Biochemist: A tyrosine on one strand of our target, the KilA-N DNA-binding domain-containing protein from Pseudomonadaceae, faces a helical minibinder.

The target is: MDSAETVMSRVKPIAFAGVETLSFRQLDELNGLGKGSSFKLFKTHLPALKEDSDYFYVSGDAHPQLLAELKKSEQVYLGSVHLVLLSRAGYEKLQQLSKLVPTRKK

The starting binder is: SEEEREAERAIARWREVYQILLGDRVESAEEYRRYLEELLELAERLRRYPRYEREVREIFRAMLFALADRPDPGFRALYREVVAQ

Predicted starting complex, target first:
Amino acid sequence: MDSAETVMSRVKPIAFAGVETLSFRQLDELNGLGKGSSFKLFKTHLPALKEDSDYFYVSGDAHPQLLAELKKSEQVYLGSVHLVLLSRAGYEKLQQLSKLVPTRKK
Amino acid sequence: SEEEREAERAIARWREVYQILLGDRVESAEEYRRYLEELLELAERLRRYPRYEREVREIFRAMLFALADRPDPGFRALYREVVAQ
């Protein structure tokens, strides 16, 4: 994975809860990973991450207009029902953890 | 304390169950549901202790992510009822 600073400078971050975040689509695309790769890494390391610090869970039921907006701007996958949005700290932790279980494509 | 030991056991167990659900080894929908029901019970057990609210929320997230991978409408209805408490 690229550094959080590099990745954040190459995309339009998603503003949520007063911070800039990245979706799994943005991470997959920026790091040249297949669809779902970043989510799989996230799920593998979920117990090591802290909600509302490393990531935010965004229910489509609670934030339907935000979800629709992000689909329209292609910042999330069209099939998304809920979102996980990674803070800078969350992305950096996931990057560090994923070096122990590499799944990166060339 | 007994509270801390009980919580540590529940936390350790939910992590084990979650790894089982992530793997490909549970082929039966019935067995998969039983693991989801175990996660729910662990969350309800920890929910008794306010200091573990974050861990309880994480267990509920794990159940949602599992249901997204393998839908089970009957269990989802139960999940919604318990979360609303």

How are its variants judged?

Structural biologist: All structures and binding effects are predictions from computer-built interfaces, with nothing measured. Each step modifies the reference, the best design so far, and is compared with it.

Biochemist: Take A62I, on binder helix 3. The alanine grazes target L46.

Structural biologist: It ranks lower, with no reliable pose. A branched side chain may be too bulky there.

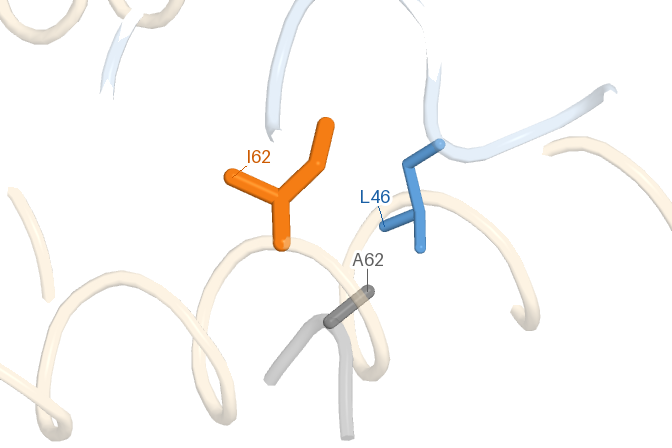
A62I beside target L46, with the old side chain gray, the new one orange and target residues blue. Here and below, any dashes link polar atoms that lie close in one sampled model; the text counts only contacts that most of the models share.

Biochemist: What about R57K+L64P? On that helix, R57 forms salt bridges with target E51 and D52, and L64 rests against target Y57.

Structural biologist: The pair comes out behind in the prediction, its placement uncertain. Proline could disrupt the helix, though the shorter lysine may also contribute.

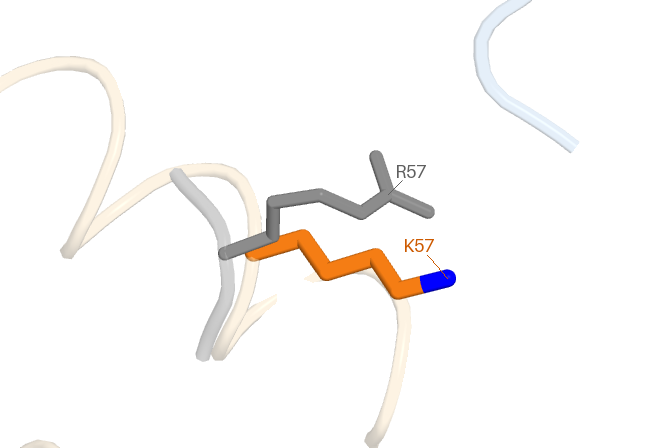
R57K, with the old binder overlaid on the new pose and no target residue near enough to draw.

Biochemist: And Y18F? This helix 1 tyrosine hydrogen-bonds to the backbone of target K43 and leans on target L46.

Structural biologist: A predicted loss, without a dependable pose. Keeping the large ring without its bonding hydroxyl may be a poor trade.

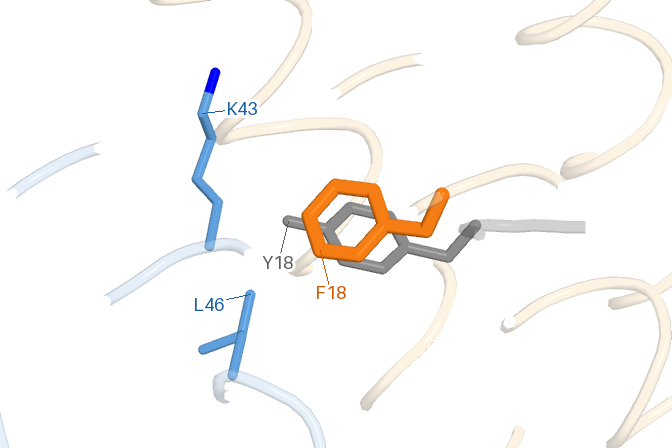
Y18F with target K43 and L46.

Biochemist: Consider Q19H+R57N+D69W. Binder Q19 brushes target T44, R57 pairs with the two acids, and loop residue D69 bridges to target K43.

Structural biologist: That is computed to be unfavorable, and the pose is unresolved. Removing charges from both pairing sites could explain it.

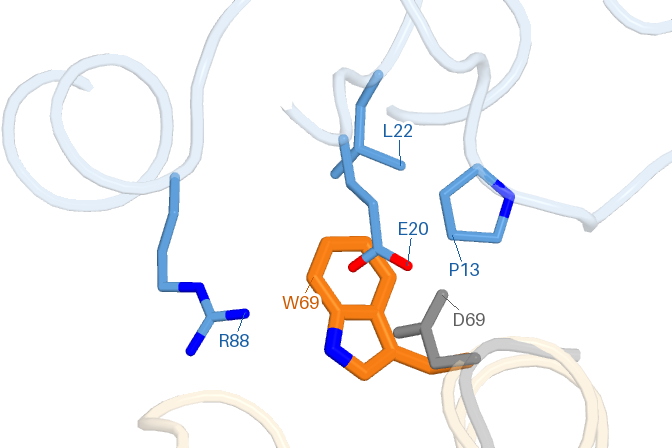
D69W near target P13, E20, L22 and R88, with the old binder overlaid on the new pose.

Biochemist: How does R15G+Q19F+R61K fare? Besides Q19, it changes binder R15, against target P47, and R61, which lies along target E51 and Y57 and forms a salt bridge with that glutamate.

Structural biologist: It ranks lower, with no trustworthy placement. Glycine may loosen helix 1, but the three effects cannot be separated.

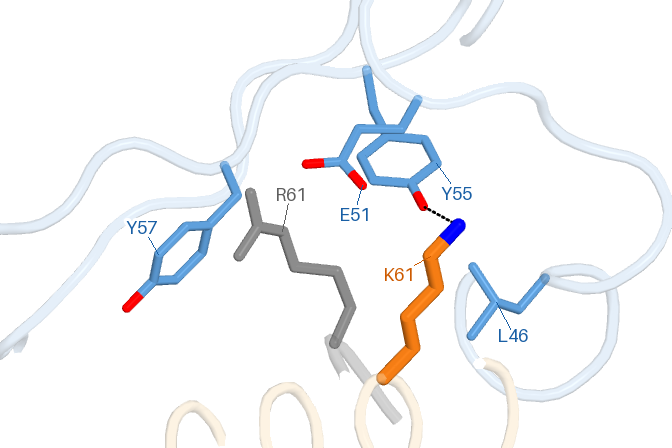
R61K with target L46, E51, Y55 and Y57.

Biochemist: Then A62F, again at the edge of target L46?

Structural biologist: It is predicted to destabilize the complex, and no clear pose emerges. Both larger replacements suggest that space is limited.

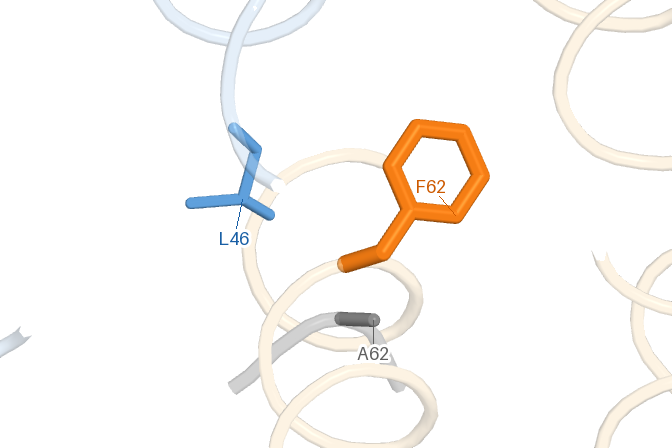
A62F beside target L46.

Biochemist: R61F replaces the arginine against target E51 and Y57 with an aromatic ring. What happens?

Structural biologist: A predicted loss, with uncertain geometry. Phenylalanine cannot pair with glutamate, which probably matters here.

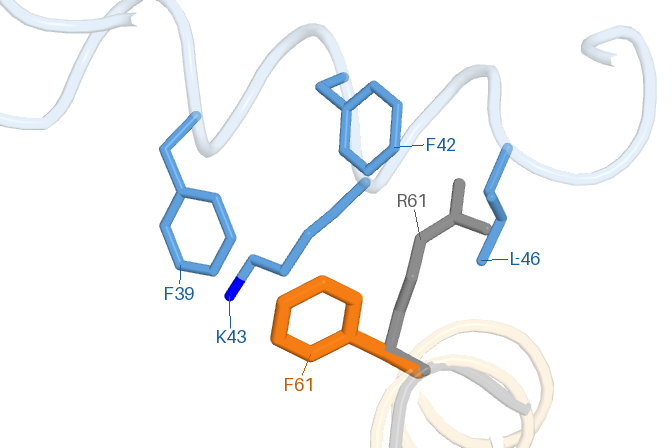
R61F near target F39, F42, K43 and L46, with the old binder overlaid on the new pose.

Biochemist: And R61E+R80M? That changes the same arginine, plus one on helix 4 without lasting target contact.

Structural biologist: It comes out behind in the prediction. The pose is unreliable, though repulsion from target E51 is a plausible cause.

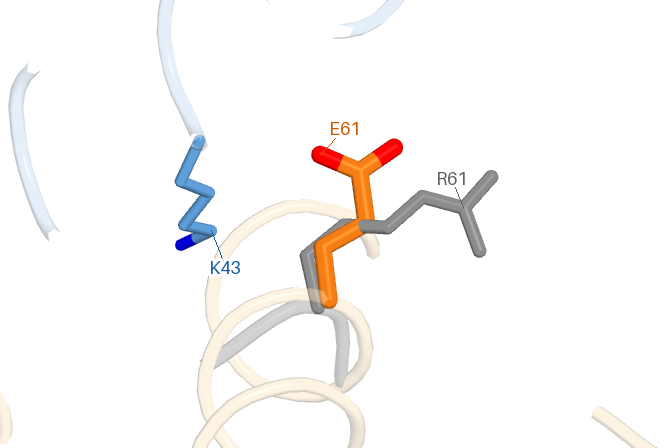
R61E near target K43, with the old binder overlaid on the new pose.

Biochemist: Next is R54E+F65L+G74E. On helix 3, R54 skims target K50, while F65 nestles among target F39, F42, K43, L46, Y57 and V84. G74, on helix 4, has no steady partner.

Structural biologist: The combination ranks lower and finds no convincing pose. Leucine may underfill that largely hydrophobic pocket, although its effect is not isolated. The start remains the reference.

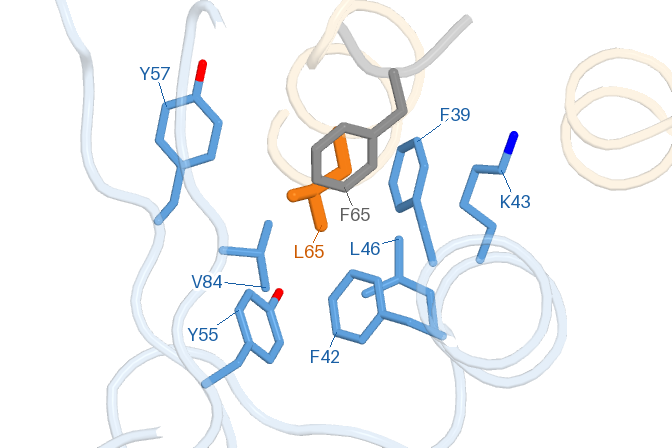
F65L among target F39, F42, K43, L46, Y55, Y57 and V84.

Biochemist: What of Y18A+D69Q+R76A? Binder Y18 and D69 both engage target K43, while R76, on helix 4, makes no persistent contact.

Structural biologist: A large predicted gain, and this becomes the reference. Binder A18 just reaches target P47, Q69 hydrogen-bonds to target K43, and binder L22 gains packing against target L46. A76 still has no steady partner. These contacts do not explain so large a gain or single out a substitution.

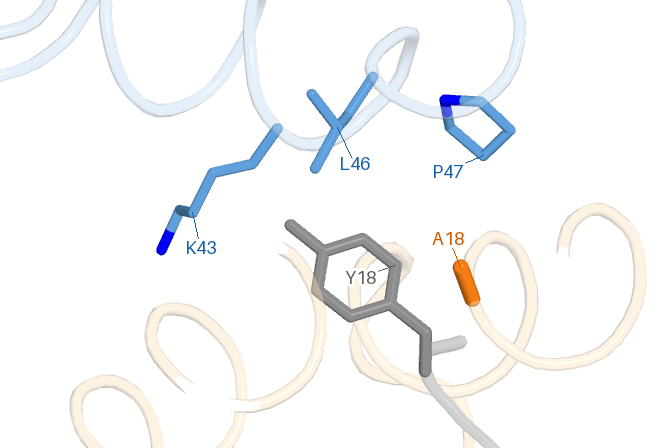
Y18A with target K43, L46 and P47.

Biochemist: From there, R61Q, at the arginine facing target E51 and Y57?

Structural biologist: It ranks far lower, without a credible pose. Every variant replacing R61, even with lysine, has lost ground, suggesting that arginine's reach and flat charged group both matter.

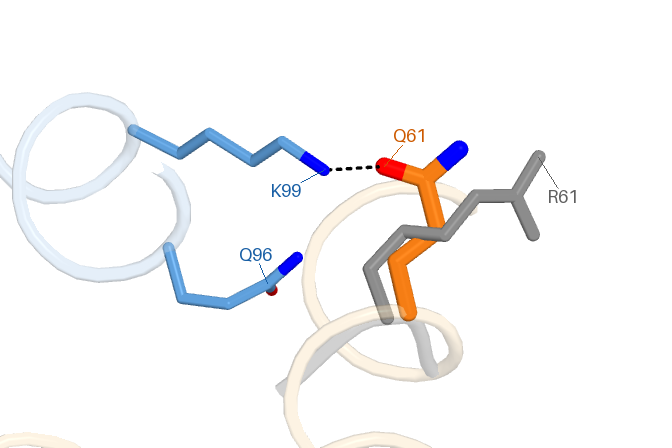
R61Q near target Q96 and K99, with the old binder overlaid on the new pose.

Biochemist: And V83A? This helix 4 valine has no regular contact with the target.

Structural biologist: It is predicted to stabilize the complex and is carried forward. Binder A83 and A84 make backbone hydrogen bonds to target Y57 and S59, respectively, and binder R57 adds packing against target E51. The smaller side chain may let the helix end approach more closely.

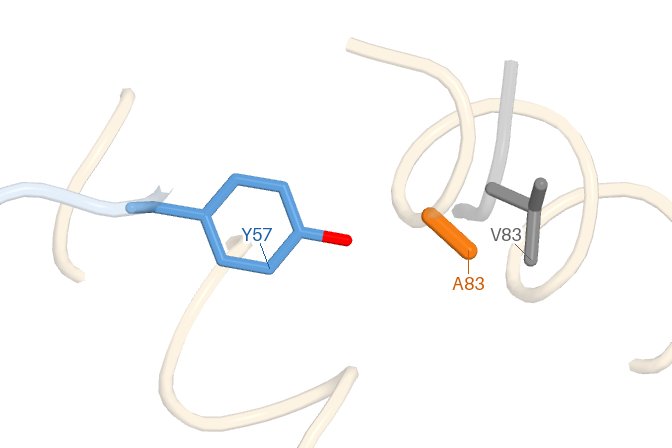
V83A beside target Y57.

Biochemist: A18Y+Q69D restores two starting residues. Currently A18 grazes target P47, and Q69 hydrogen-bonds to target K43.

Structural biologist: It comes out ahead in the prediction and becomes the reference. Binder Y18 bonds to the backbone of target K43 and covers target K43, L46 and P47. D69 regains its salt bridge, and binder A68 meets target F39. That apparently outweighs losing hydrogen bonds from binder R15 and E58 to the target backbone, and binder L22's contact with target L46. It also hints that R76A drove the earlier gain, though that substitution is never tested alone.

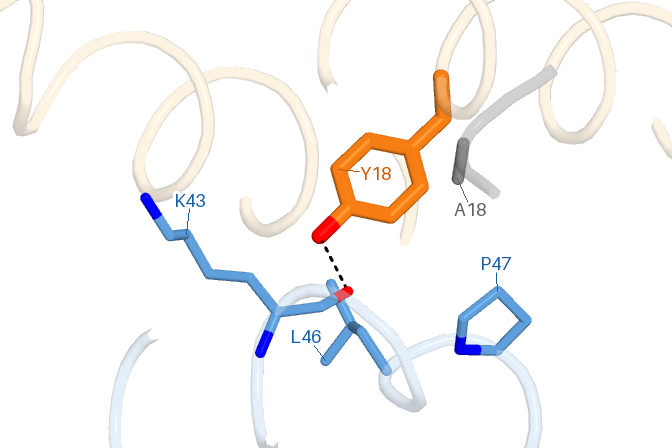
A18Y with target K43, L46 and P47.

Biochemist: What does L64S do, where the leucine rests against target Y57?

Structural biologist: It brings a large predicted loss. Serine hardly reaches the ring, so the likely cost is hydrophobic packing.

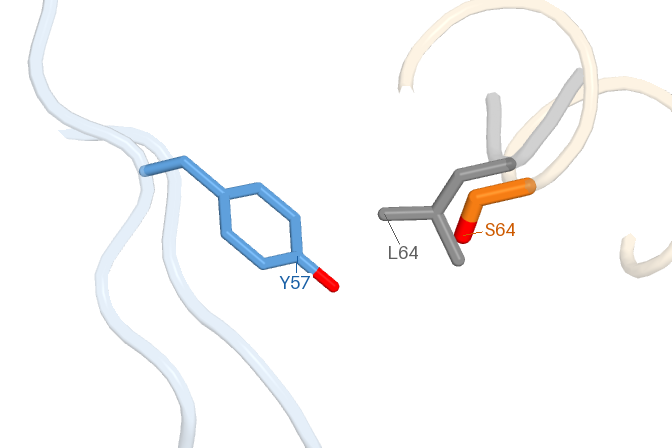
L64S beside target Y57.

Biochemist: And L64I+D69W, changing the partners of target Y57 and K43?

Structural biologist: That is computed to be strongly unfavorable, with no settled pose. Isoleucine's different shape, the missing salt bridge or tryptophan's bulk could each contribute.

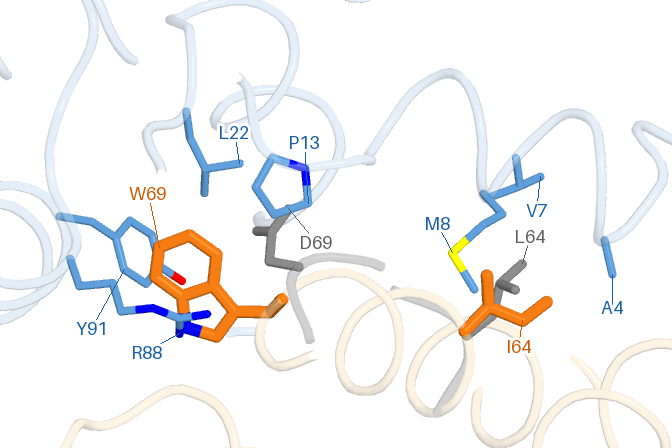
L64I+D69W near target residues including M8, P13, R88 and Y91, with the old binder overlaid on the new pose.

Biochemist: R54L+L64R+D69Y changes those two again, plus binder R54, which touches target K50 despite their like charges.

Structural biologist: It ranks far lower, and the binder docks differently. L54 has no stable contact, R64 meets target A4 and M8, and Y69 lies against target E20, T21, L22, S87 and R88, bonding to the backbone of target L86 and S87. The original patch presumably no longer matches.

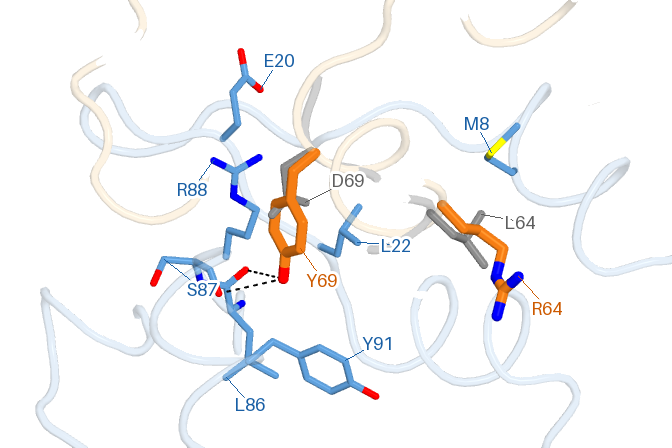
L64R+D69Y near target residues including M8, E20, S87 and R88, with the old binder overlaid on the new pose.

Biochemist: How about L22Q+Y79L? Binder L22, on helix 1, presses against target K43, and Y79, on helix 4, brushes target H82.

Structural biologist: It comes out far behind in the prediction. Q22 only skims target K43 and T44, and L79 has no lasting contact. Binder Y18, R57 and L64 lose their packing against target K43, E51 and Y57, respectively, so either substitution may disturb how the helices sit.

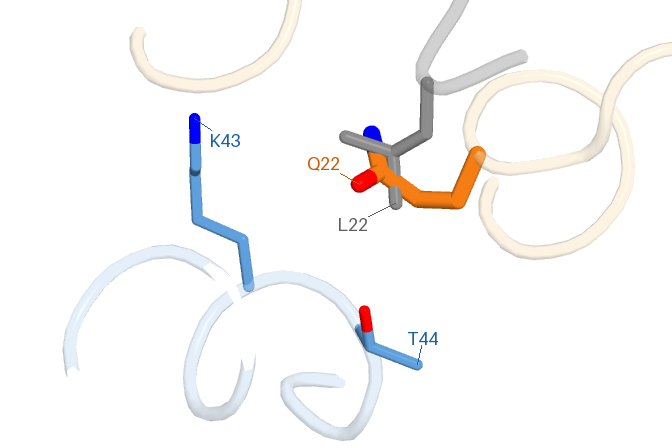
L22Q with target K43 and T44.

Biochemist: Which design ranks highest overall?

Structural biologist: The one carrying R76A+V83A, which ranks far higher than the start and has a confidently predicted interface.

Its sequence is: SEEEREAERAIARWREVYQILLGDRVESAEEYRRYLEELLELAERLRRYPRYEREVREIFRAMLFALADRPDPGFAALYREVAAQ

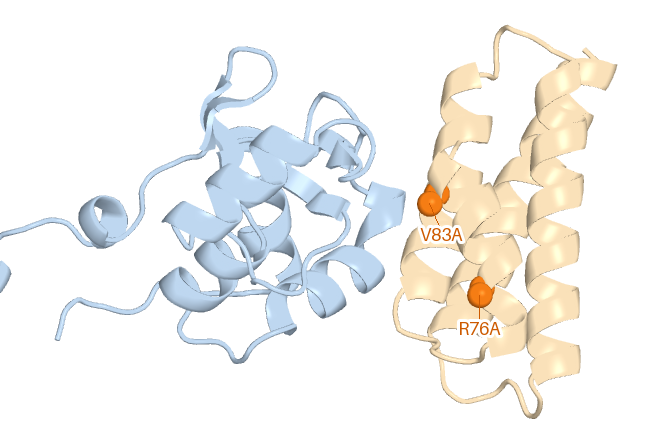
The final complex, with the target pale blue, the binder pale orange and the side chains of R76A+V83A as orange spheres.

Biochemist: So what does this target want from a binder?

Structural biologist: The predictions favor a hydrophobic center on helix 3: aromatic F65 in the pocket around target F39, F42 and L46, leucine at 64 against target Y57, and a small residue at 62. Around it, they favor arginines at binder 57 and 61 facing the target's acidic E51 and D52 loop, with binder Y18, L22 and D69 surrounding target K43. On helix 4, they prefer alanine at 83 and, less certainly, at 76. They argue against replacing binder R61, adding bulk at 62 or putting a small polar residue at 64. Large aromatics at 69 also look unfavorable, though they appear only alongside other substitutions.